# Replacements in a minibinder against a Mammaliicoccus esterase

A glutamate stands out from a strand of the target, an esterase from Mammaliicoccus, with arginine, phenylalanine and asparagine side chains of an 86-residue minibinder gathered around it. The binder's helix 4 covers this strand, while its helix 5 lies against a neighbouring target helix.

Target sequence: MSEQNLYIAHGYNASSDRHWFKWLTEQLKEVHSYIFDFPDPTEPVLENWLTTLNQEMDLSSGENIIVAHSLGVITVLDYLSKYEGELNVKGLVLVAGFDEKIPNLKKLDPYIDKTNQNYDKIIQQIPYIVSIAGDNDRTVPYELSVKMSKNLNVEVVTLKHDGHFCDRDGYDTFPEVRDYVENIFNNEAGI

Starting binder: MLRPLTPDELQAAVDRLDAVGADPDFRARVTPDAQAILRDHLRRLAESGDRREFREINAIIQEASREGGRSAYVQLNLLAQGLARR

The two are predicted to dock like this:
């Protein structure tokens, strides 16, 4: 019976086998890990991605950490905002996130416009929230990740990076995310 | 709603800061004066919930961690975020 569960949500034009996601699960072999494989990642539909989360993420028991990248971030925030009941989520680790339209991917505007964020609920019910952003991300402007982090009442963790934390940027590993996930599991909740 | 920390919980948070401060790599990057400043901000954050204290702590942590992520820096960041009560 697994007591620790890790859920990983990819972003636009990605999949469960991209970037650092599989590497992360391999670093945490004693953790029960799930990488979502969202439908139609090059033409995402919010309702279908939320259905995937609803069907495949089980927050009813255990210690749960959610890791999300890019479009996966706003999707998870929307899901948690709508979730019925208490959020049984010990940690939320957000990579290159945003909560508003981004100028470099206007095709995502209809997706983004449909999302809602209940930040008060998320802040009050999730003990550990970590937002990681590159200081010169070429897809998601750094300032948008900073603004989202402020709405989550956390200070963004800034890394020197001029990419988007993708395999094409050399991110087939991501030790900082592993270290946060490991330490969140090891910390007492709510201290 | 997160509740205020008890005195024992506050002391446990301070003890975690001291344990992180014992890390040789952390001590090489963060002077004893800066560690004292972190401790004061941490205590004030735990007592007041004032987000300015959290911002100051995080700024120092990020400067110290600029060369790469270390478990000690991650632990301090997580401690500070856990103490940023709303």
């Amino acid at each position: 019976m697994s007591e620790q569960n890790l859920y990983i949500a990819h972003g636009y034009n990605a999949s469960s086998d991209r970037h650092w996601f599989k590497w992360l699960t391999e670093q945490l072999k004693e953790v029960h890990s799930y990488i979502f494989d969202f439908p139609d990642p090059t033409e995402p539909v919010l309702e279908n991605w939320l259905t995937t989360l609803n069907q495949e993420m089980d927050l009813s028991s255990g210690e749960n950490i959610i890791v999300a990248h890019s479009l996966g971030v706003i999707t998870v925030l929307d899901y948690l905002s709508k979730y019925e009941g208490e959020l049984n989520v010990k940690g939320l680790v957000l990579v290159a996130g945003f909560d508003e339209k981004i100028p470099n991917l206007k095709k995502l505007d209809p997706y983004i416009d449909k999302t809602n964020q209940n930040y008060d609920k998320i802040i009050q019910q999730i003990p550990y929230i970590v937002s990681i952003a590159g200081d010169n991300d070429r897809t998601v402007p750094y300032e948008l990740s900073v603004k989202m982090s402020k709405n989550l009442n956390v200070e963004v963790v800034t890394l020197k990076h001029d990419g988007h934390f993708c395999d094409r940027d050399g991110y087939d590993t991501f030790p900082e995310v592993r270290d946060y996930v490991e330490n969140i599991f090891n910390n007492e909740a709510g201290i | 709603m997160l509740r205020p920390l008890t005195p024992d919980e506050l002391q446990a948070a301070v003890d975690r800061l001291d344990a992180v401060g014992a890390d040789p790599d952390f001590r090489a990057r963060v002077t004893p004066d800066a560690q004292a400043i972190l401790r004061d901000h941490l205590r004030r954050l735990a007592e007041s919930g004032d987000r300015r204290e959290f911002r100051e702590i995080n700024a120092i942590i990020q400067e110290a961690s600029r060369e790469g992520g270390r478990s000690a820096y991650v632990q301090l960041n997580l401690l500070a975020q856990g103490l940023a009560r709303r």

All structures and outcomes here are computed, and none has been checked by experiment. Every replacement is made in the binder, on the running best.

## Trial 1: threonine 31 to serine

Q: What does a smaller side chain do in this loop?

A: Predicted affinity is about the same. Neither residue keeps in touch with the target, and the starting design remains the running best.

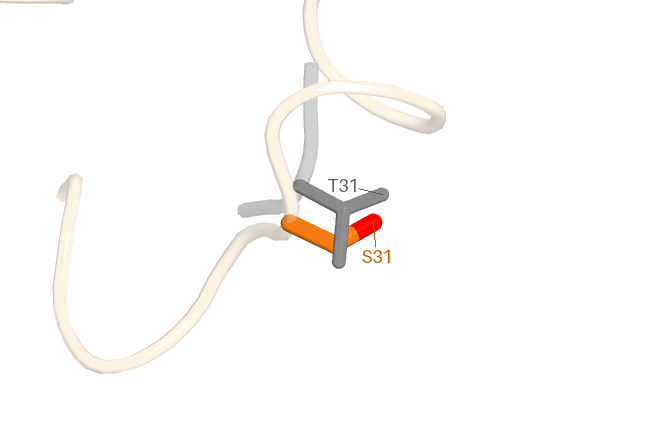
Threonine 31 to serine, with the old side chain gray and the new orange; target residues, otherwise blue, are too distant to draw. Only one of the repeated predictions is pictured each time, with dashes for its possible hydrogen bonds; the description keeps to bonds found in a majority of the models.

## Trial 2: alanine 34 to glutamine, glycine 69 to tyrosine, glutamine 75 to lysine

Q: How do these replacements in helix 3, a loop and helix 5 fare together?

A: Predicted affinity is higher, and all three are carried forward. Where Gly69 only grazes the target's Glu176 and Asp179, Tyr69 rests against both and hydrogen-bonds to Asp179. Lys75 keeps the glutamine's hydrogen bond to target Asn183, gives up packing there, and adds a salt bridge to target Glu188. Position 34 stays off the interface. Both new polar contacts suit an acidic surface, but this trial cannot apportion the credit.

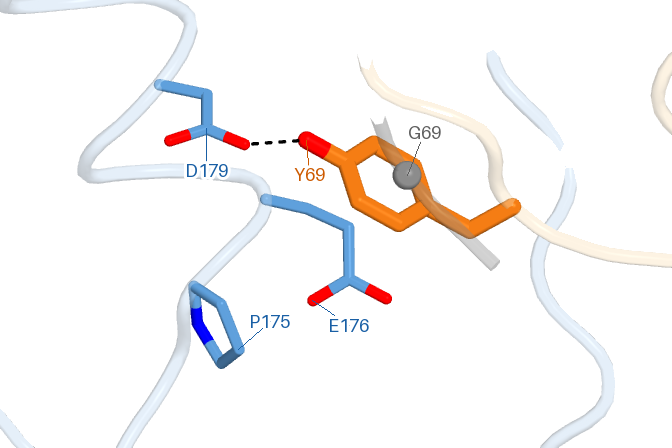
Glycine 69 to tyrosine, beside target Pro175, Glu176 and Asp179.

## Trial 3: asparagine 77 to methionine

Q: What follows when an amide in helix 5 becomes nonpolar?

A: The variant has far higher predicted affinity and becomes the running best. Asn77 hydrogen-bonds to target Tyr180, whereas Met77 merely brushes it, so local contacts do not explain the gain. Elsewhere, binder Arg51 and Arg55 form salt bridges with target Glu155, and binder Gln62 loses its bond to the backbone of target Val156. The binder may be settling into a better position.

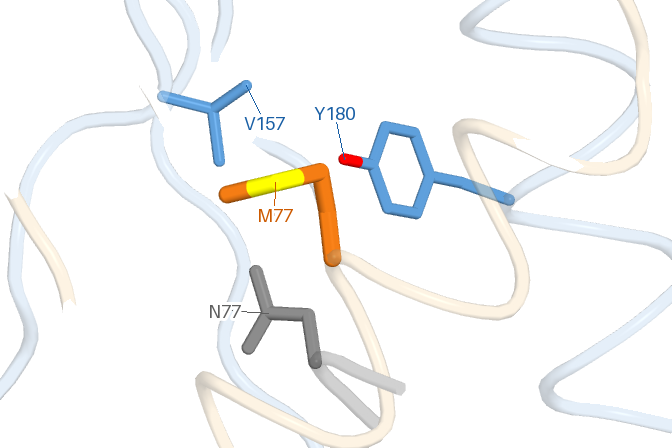
Asparagine 77 to methionine, with target Val157 and Tyr180.

## Trial 4: tyrosine 69 to leucine

Q: How does an aliphatic side chain compare in this loop?

A: Predicted affinity is far lower. Tyr69 lies against target Pro175, Glu176 and Asp179, while the variant cannot be placed reliably. Leucine's inability to hydrogen-bond to Asp179 is a plausible cause.

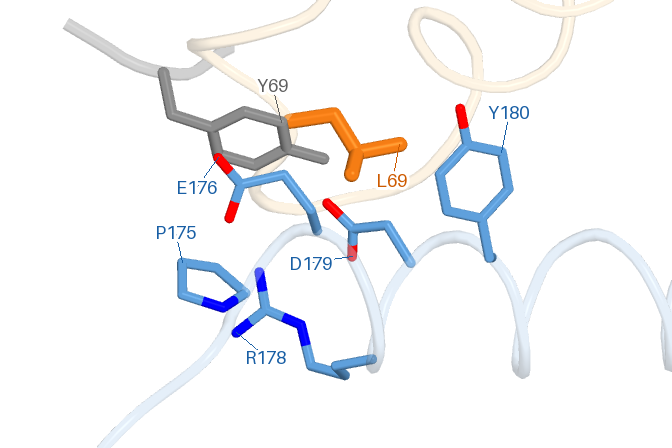
Tyrosine 69 to leucine, overlaid on the earlier pose near target Pro175, Glu176 and Asp179.

## Trial 5: arginine 86 to valine

Q: What happens when the binder's end residue loses its charged side chain?

A: The result is far lower predicted affinity, with no dependable binding arrangement. Arg86 has no lasting contact with the target, so the contacts leave this unexplained.

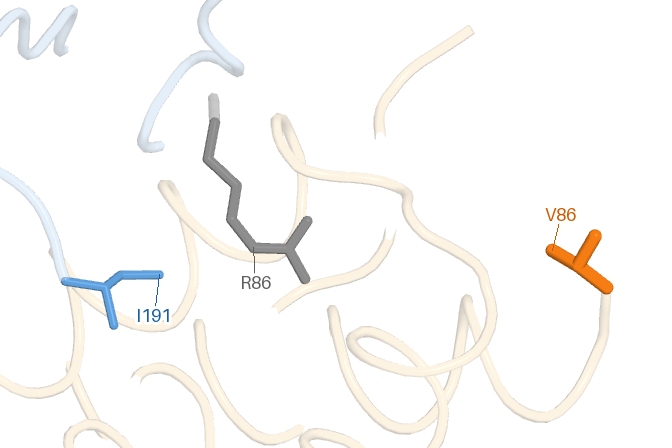
Arginine 86 to valine, overlaid on the earlier pose near target Ile191.

## Trial 6: arginine 51 to aspartate

Q: What does reversing a charge in helix 4 do?

A: It makes predicted affinity far lower. Arg51 hydrogen-bonds to the side chain and backbone of target Asn153 and forms a salt bridge with target Glu155. Asp51 loses these and puts a negative charge near the glutamate, which probably repels it.

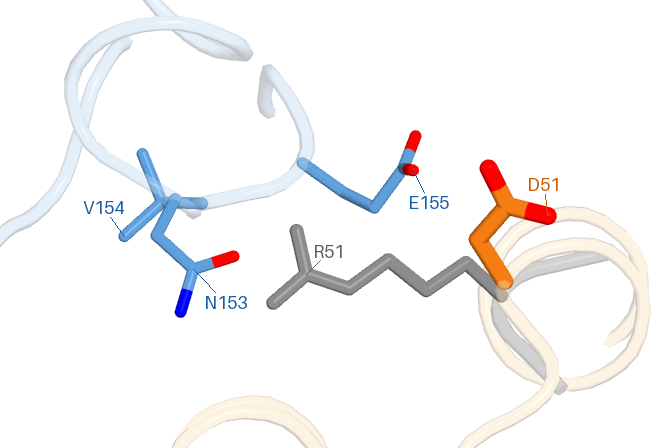
Arginine 51 to aspartate, with target Asn153, Val154 and Glu155.

## Trial 7: arginine 55 to histidine

Q: How does histidine fare one turn along helix 4?

A: Predicted affinity is lower. The salt bridge from Arg55 to target Glu155 disappears, and His55 finds no regular partner. Being shorter and mostly neutral, histidine seems a poor match for that carboxylate.

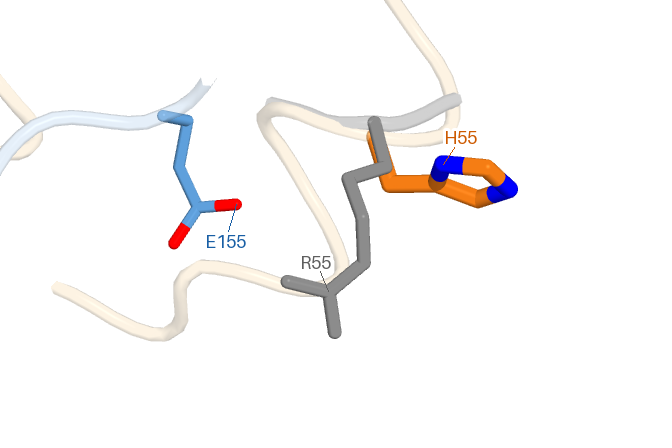
Arginine 55 to histidine, beside target Glu155.

## Trial 8: phenylalanine 54 to glutamine, asparagine 58 to tyrosine, tyrosine 69 to arginine

Q: What comes of changing helix 4 and the following loop at once?

A: Together they give far lower predicted affinity, and the binder's placement is uncertain. In the running best, Phe54 leans on target Glu155, Asn58 hydrogen-bonds to target Thr158, and Tyr69 bonds to target Asp179. Disturbing any of these could be responsible.

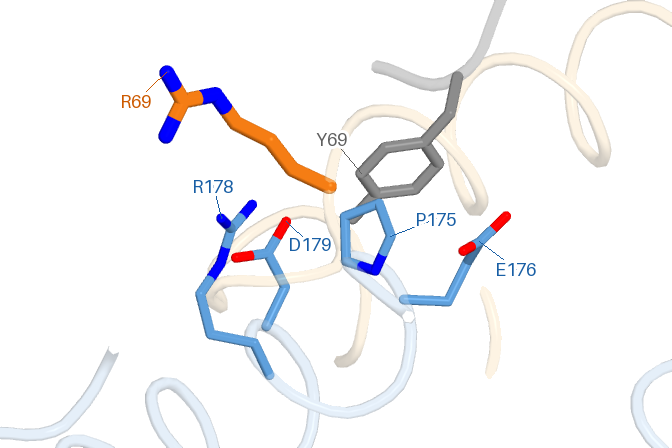
Tyrosine 69 to arginine, overlaid on the earlier pose near target Pro175, Glu176, Arg178 and Asp179.

## Trial 9: asparagine 58 to aspartate, glutamine 62 to lysine, arginine 85 to valine

Q: What if helix 4 gains charged residues while helix 5 loses one?

A: Predicted affinity comes out far lower, and no trustworthy complex emerges. Beforehand, Asn58 hydrogen-bonds to target Thr158, Gln62 to target Asp135, and Arg85 to the target backbone at Ile123, Ile126 and Pro127. Aspartate and valine side chains cannot donate such bonds, though no single replacement can be blamed.

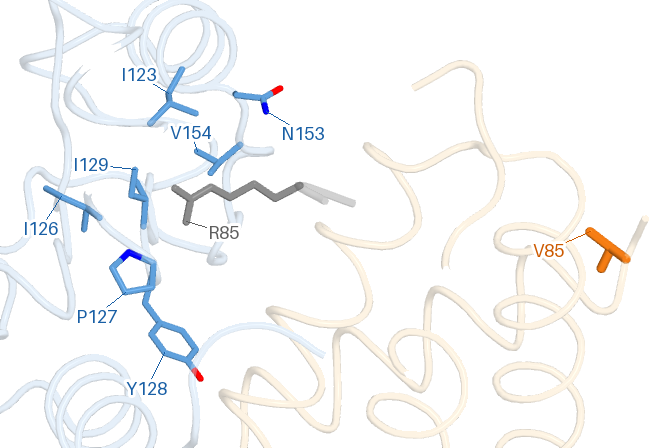
Arginine 85 to valine, overlaid on the earlier pose near target Ile123, Ile126, Pro127 and Ile129.

## Trial 10: asparagine 58 to serine

Q: How does a shorter polar residue do in helix 4?

A: With serine, predicted affinity is far lower. Asn58 hydrogen-bonds to both the backbone and side chain of target Thr158; Ser58 instead touches target Glu155. Binder Arg51 also loses its salt bridge, and binder Gln62 its bond to target Asp135. Asparagine's reach may help hold the helix in register.

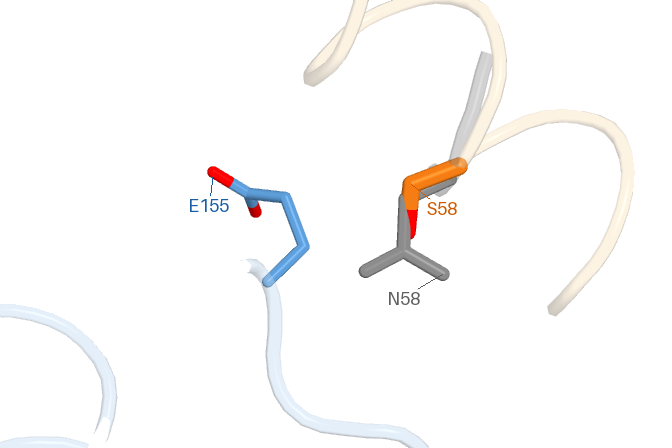
Asparagine 58 to serine beside target Glu155, with the old binder overlaid on the new pose.

## Trial 11: leucine 83 to glutamate

Q: What does an acid do near the end of helix 5?

A: Predicted affinity is far lower. Leu83 makes a nonpolar contact with target Ile191, and the variant has no convincing placement. A carboxylate is probably an unsuitable neighbour for isoleucine.

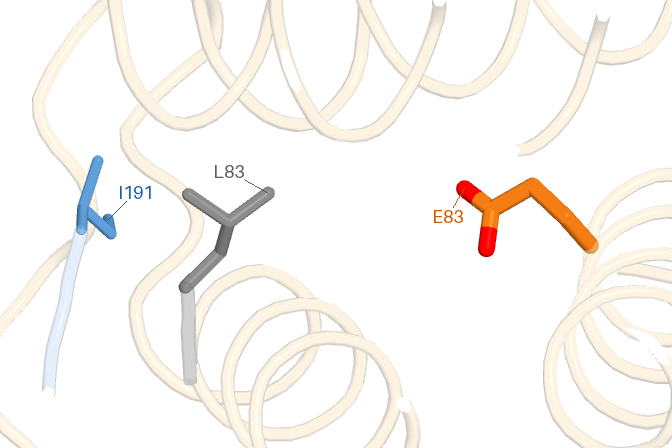
Leucine 83 to glutamate, overlaid on the earlier pose near target Ile191.

## Trial 12: phenylalanine 54 to histidine, asparagine 58 to tyrosine, tyrosine 69 to arginine

Q: How does the combination from trial 8 fare with histidine at 54?

A: Again predicted affinity is far lower than for the running best, and the complex is unresolved. Histidine preserves a ring where Phe54 meets target Glu155, but the binder's partners for target Thr158 and Asp179 change too, so the causes remain entangled.

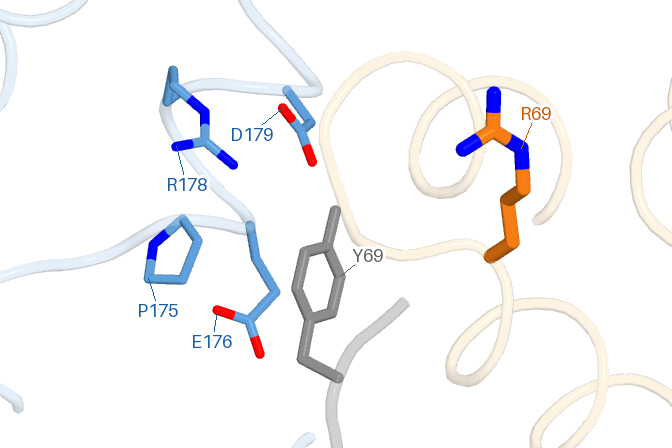
Tyrosine 69 to arginine, superposed on the earlier pose by target Pro175, Glu176, Arg178 and Asp179.

## Trial 13: tyrosine 69 to glycine

Q: What happens when this loop position returns to its starting residue?

A: The reversal leaves predicted affinity far lower. Gly69 retains none of the tyrosine's contacts with target Pro175, Glu176 and Asp179, and a new salt bridge from binder Arg70 to target Glu176 evidently does not compensate. This isolates the value of Tyr69 and suggests that it contributes in trial 2.

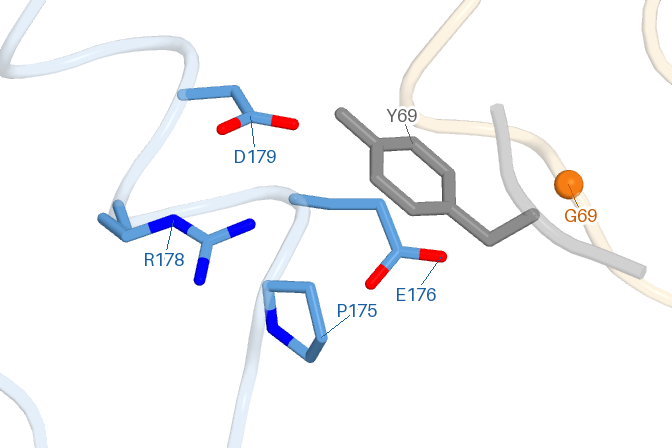
Tyrosine 69 to glycine, with target Pro175, Glu176, Arg178 and Asp179.

## Trial 14: serine 48 to aspartate

Q: What is the effect of a negative charge in helix 3?

A: Predicted affinity is essentially unchanged, so the running best stands. Neither residue engages the target. Binder Gln62 loses its hydrogen bond to target Asp135, which suggests that this bond is dispensable.

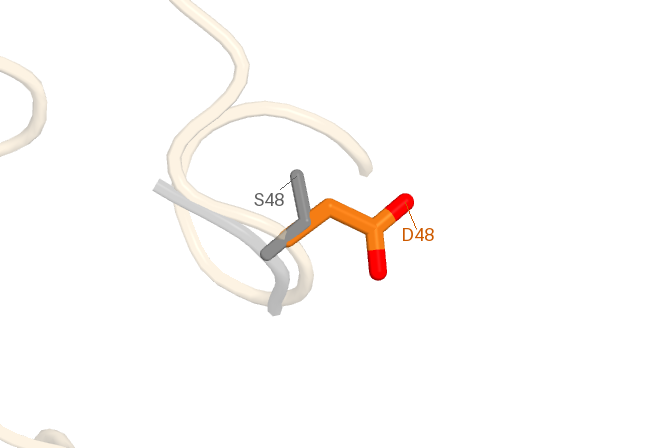
Serine 48 to aspartate, with no target residue near enough to draw.

## Trial 15: leucine 83 to lysine

Q: How does a positive charge fare at this helix 5 position?

A: Lysine gives far lower predicted affinity. Leu83 sits against target Ile191, whereas the variant's position cannot be established. Since both charges fare badly, the loss of nonpolar packing is a likelier cause than the sign of the charge.

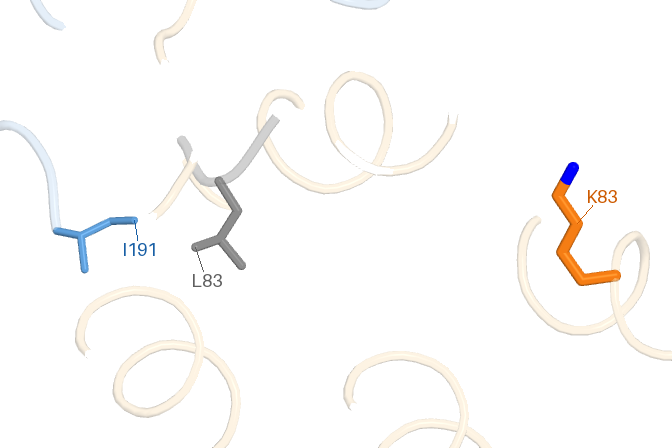
Leucine 83 to lysine, overlaid on the earlier pose near target Ile191.

## Trial 16: phenylalanine 54 to methionine

Q: What does exchanging a ring for a flexible chain do in helix 4?

A: Predicted affinity ends up far lower, without a reliable model of the complex. Phe54 presses against target Glu155. Methionine is also nonpolar, so the ring's broad, rigid shape may be what matters.

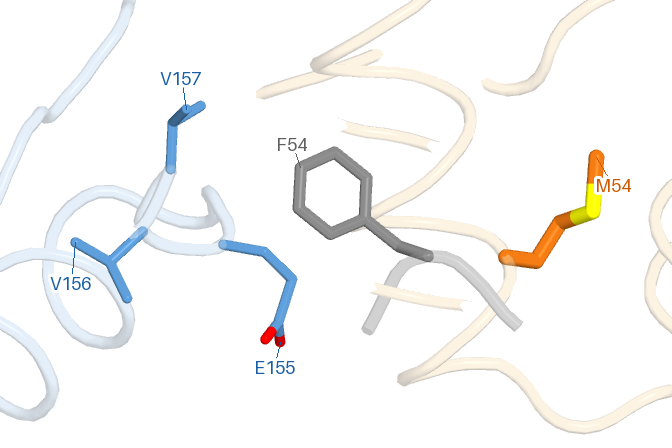
Phenylalanine 54 to methionine, overlaid on the earlier pose near target Glu155, Val156 and Val157.

## Trial 17: leucine 78 to tryptophan

Q: What does a large aromatic side chain do in helix 5?

A: Predicted affinity is higher, and the replacement is kept. Leu78 touches target Tyr180 and Asn183. Trp78 keeps these, extends to target Tyr128, Ile184 and Glu188, and hydrogen-bonds to the Glu188 backbone. The indole appears to fill this patch more completely. Elsewhere, binder Tyr69 gains a hydrogen bond to target Arg178, while binder Arg51 loses its salt bridge.

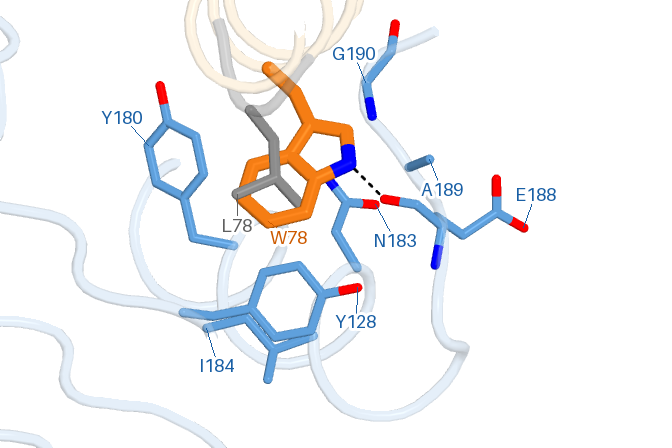
Leucine 78 to tryptophan, among target Tyr128, Tyr180, Asn183, Ile184 and Glu188.

## The resulting design

The best design overall comes from trial 17 and carries Gln34, Tyr69, Lys75, Met77 and Trp78. Its predicted affinity is far higher than that of the start, and its interface is modelled with confidence.

Final binder: MLRPLTPDELQAAVDRLDAVGADPDFRARVTPDQQAILRDHLRRLAESGDRREFREINAIIQEASREGYRSAYVKLMWLAQGLARR

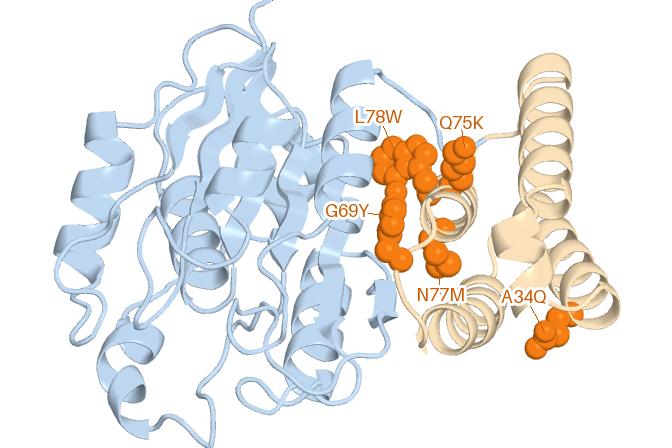
The whole final complex, with the target pale blue, the binder pale orange and side chains that differ from the start as orange spheres.

## What this target wants from a binder

Along the target's strand, the predictions favor arginines at binder positions 51 and 55 near target Glu155, a phenylalanine at 54 lying against it, and an asparagine at 58 reaching target Thr158. Against the target's helix, they favor aromatic residues that both pack and hydrogen-bond: binder Tyr69 by target Asp179, and binder Trp78 by target Tyr180. They also prefer a nonpolar leucine at binder position 83 beside target Ile191, and, for reasons the contacts leave unclear, binder Met77 and Arg86.

On the binder, the predictions argue against an acid at 51, either charge at 83, shorter side chains at 55 or 58, and removing the ring at 54 or 69. The replacements tried away from the interface at 31 and 48 make little predicted difference.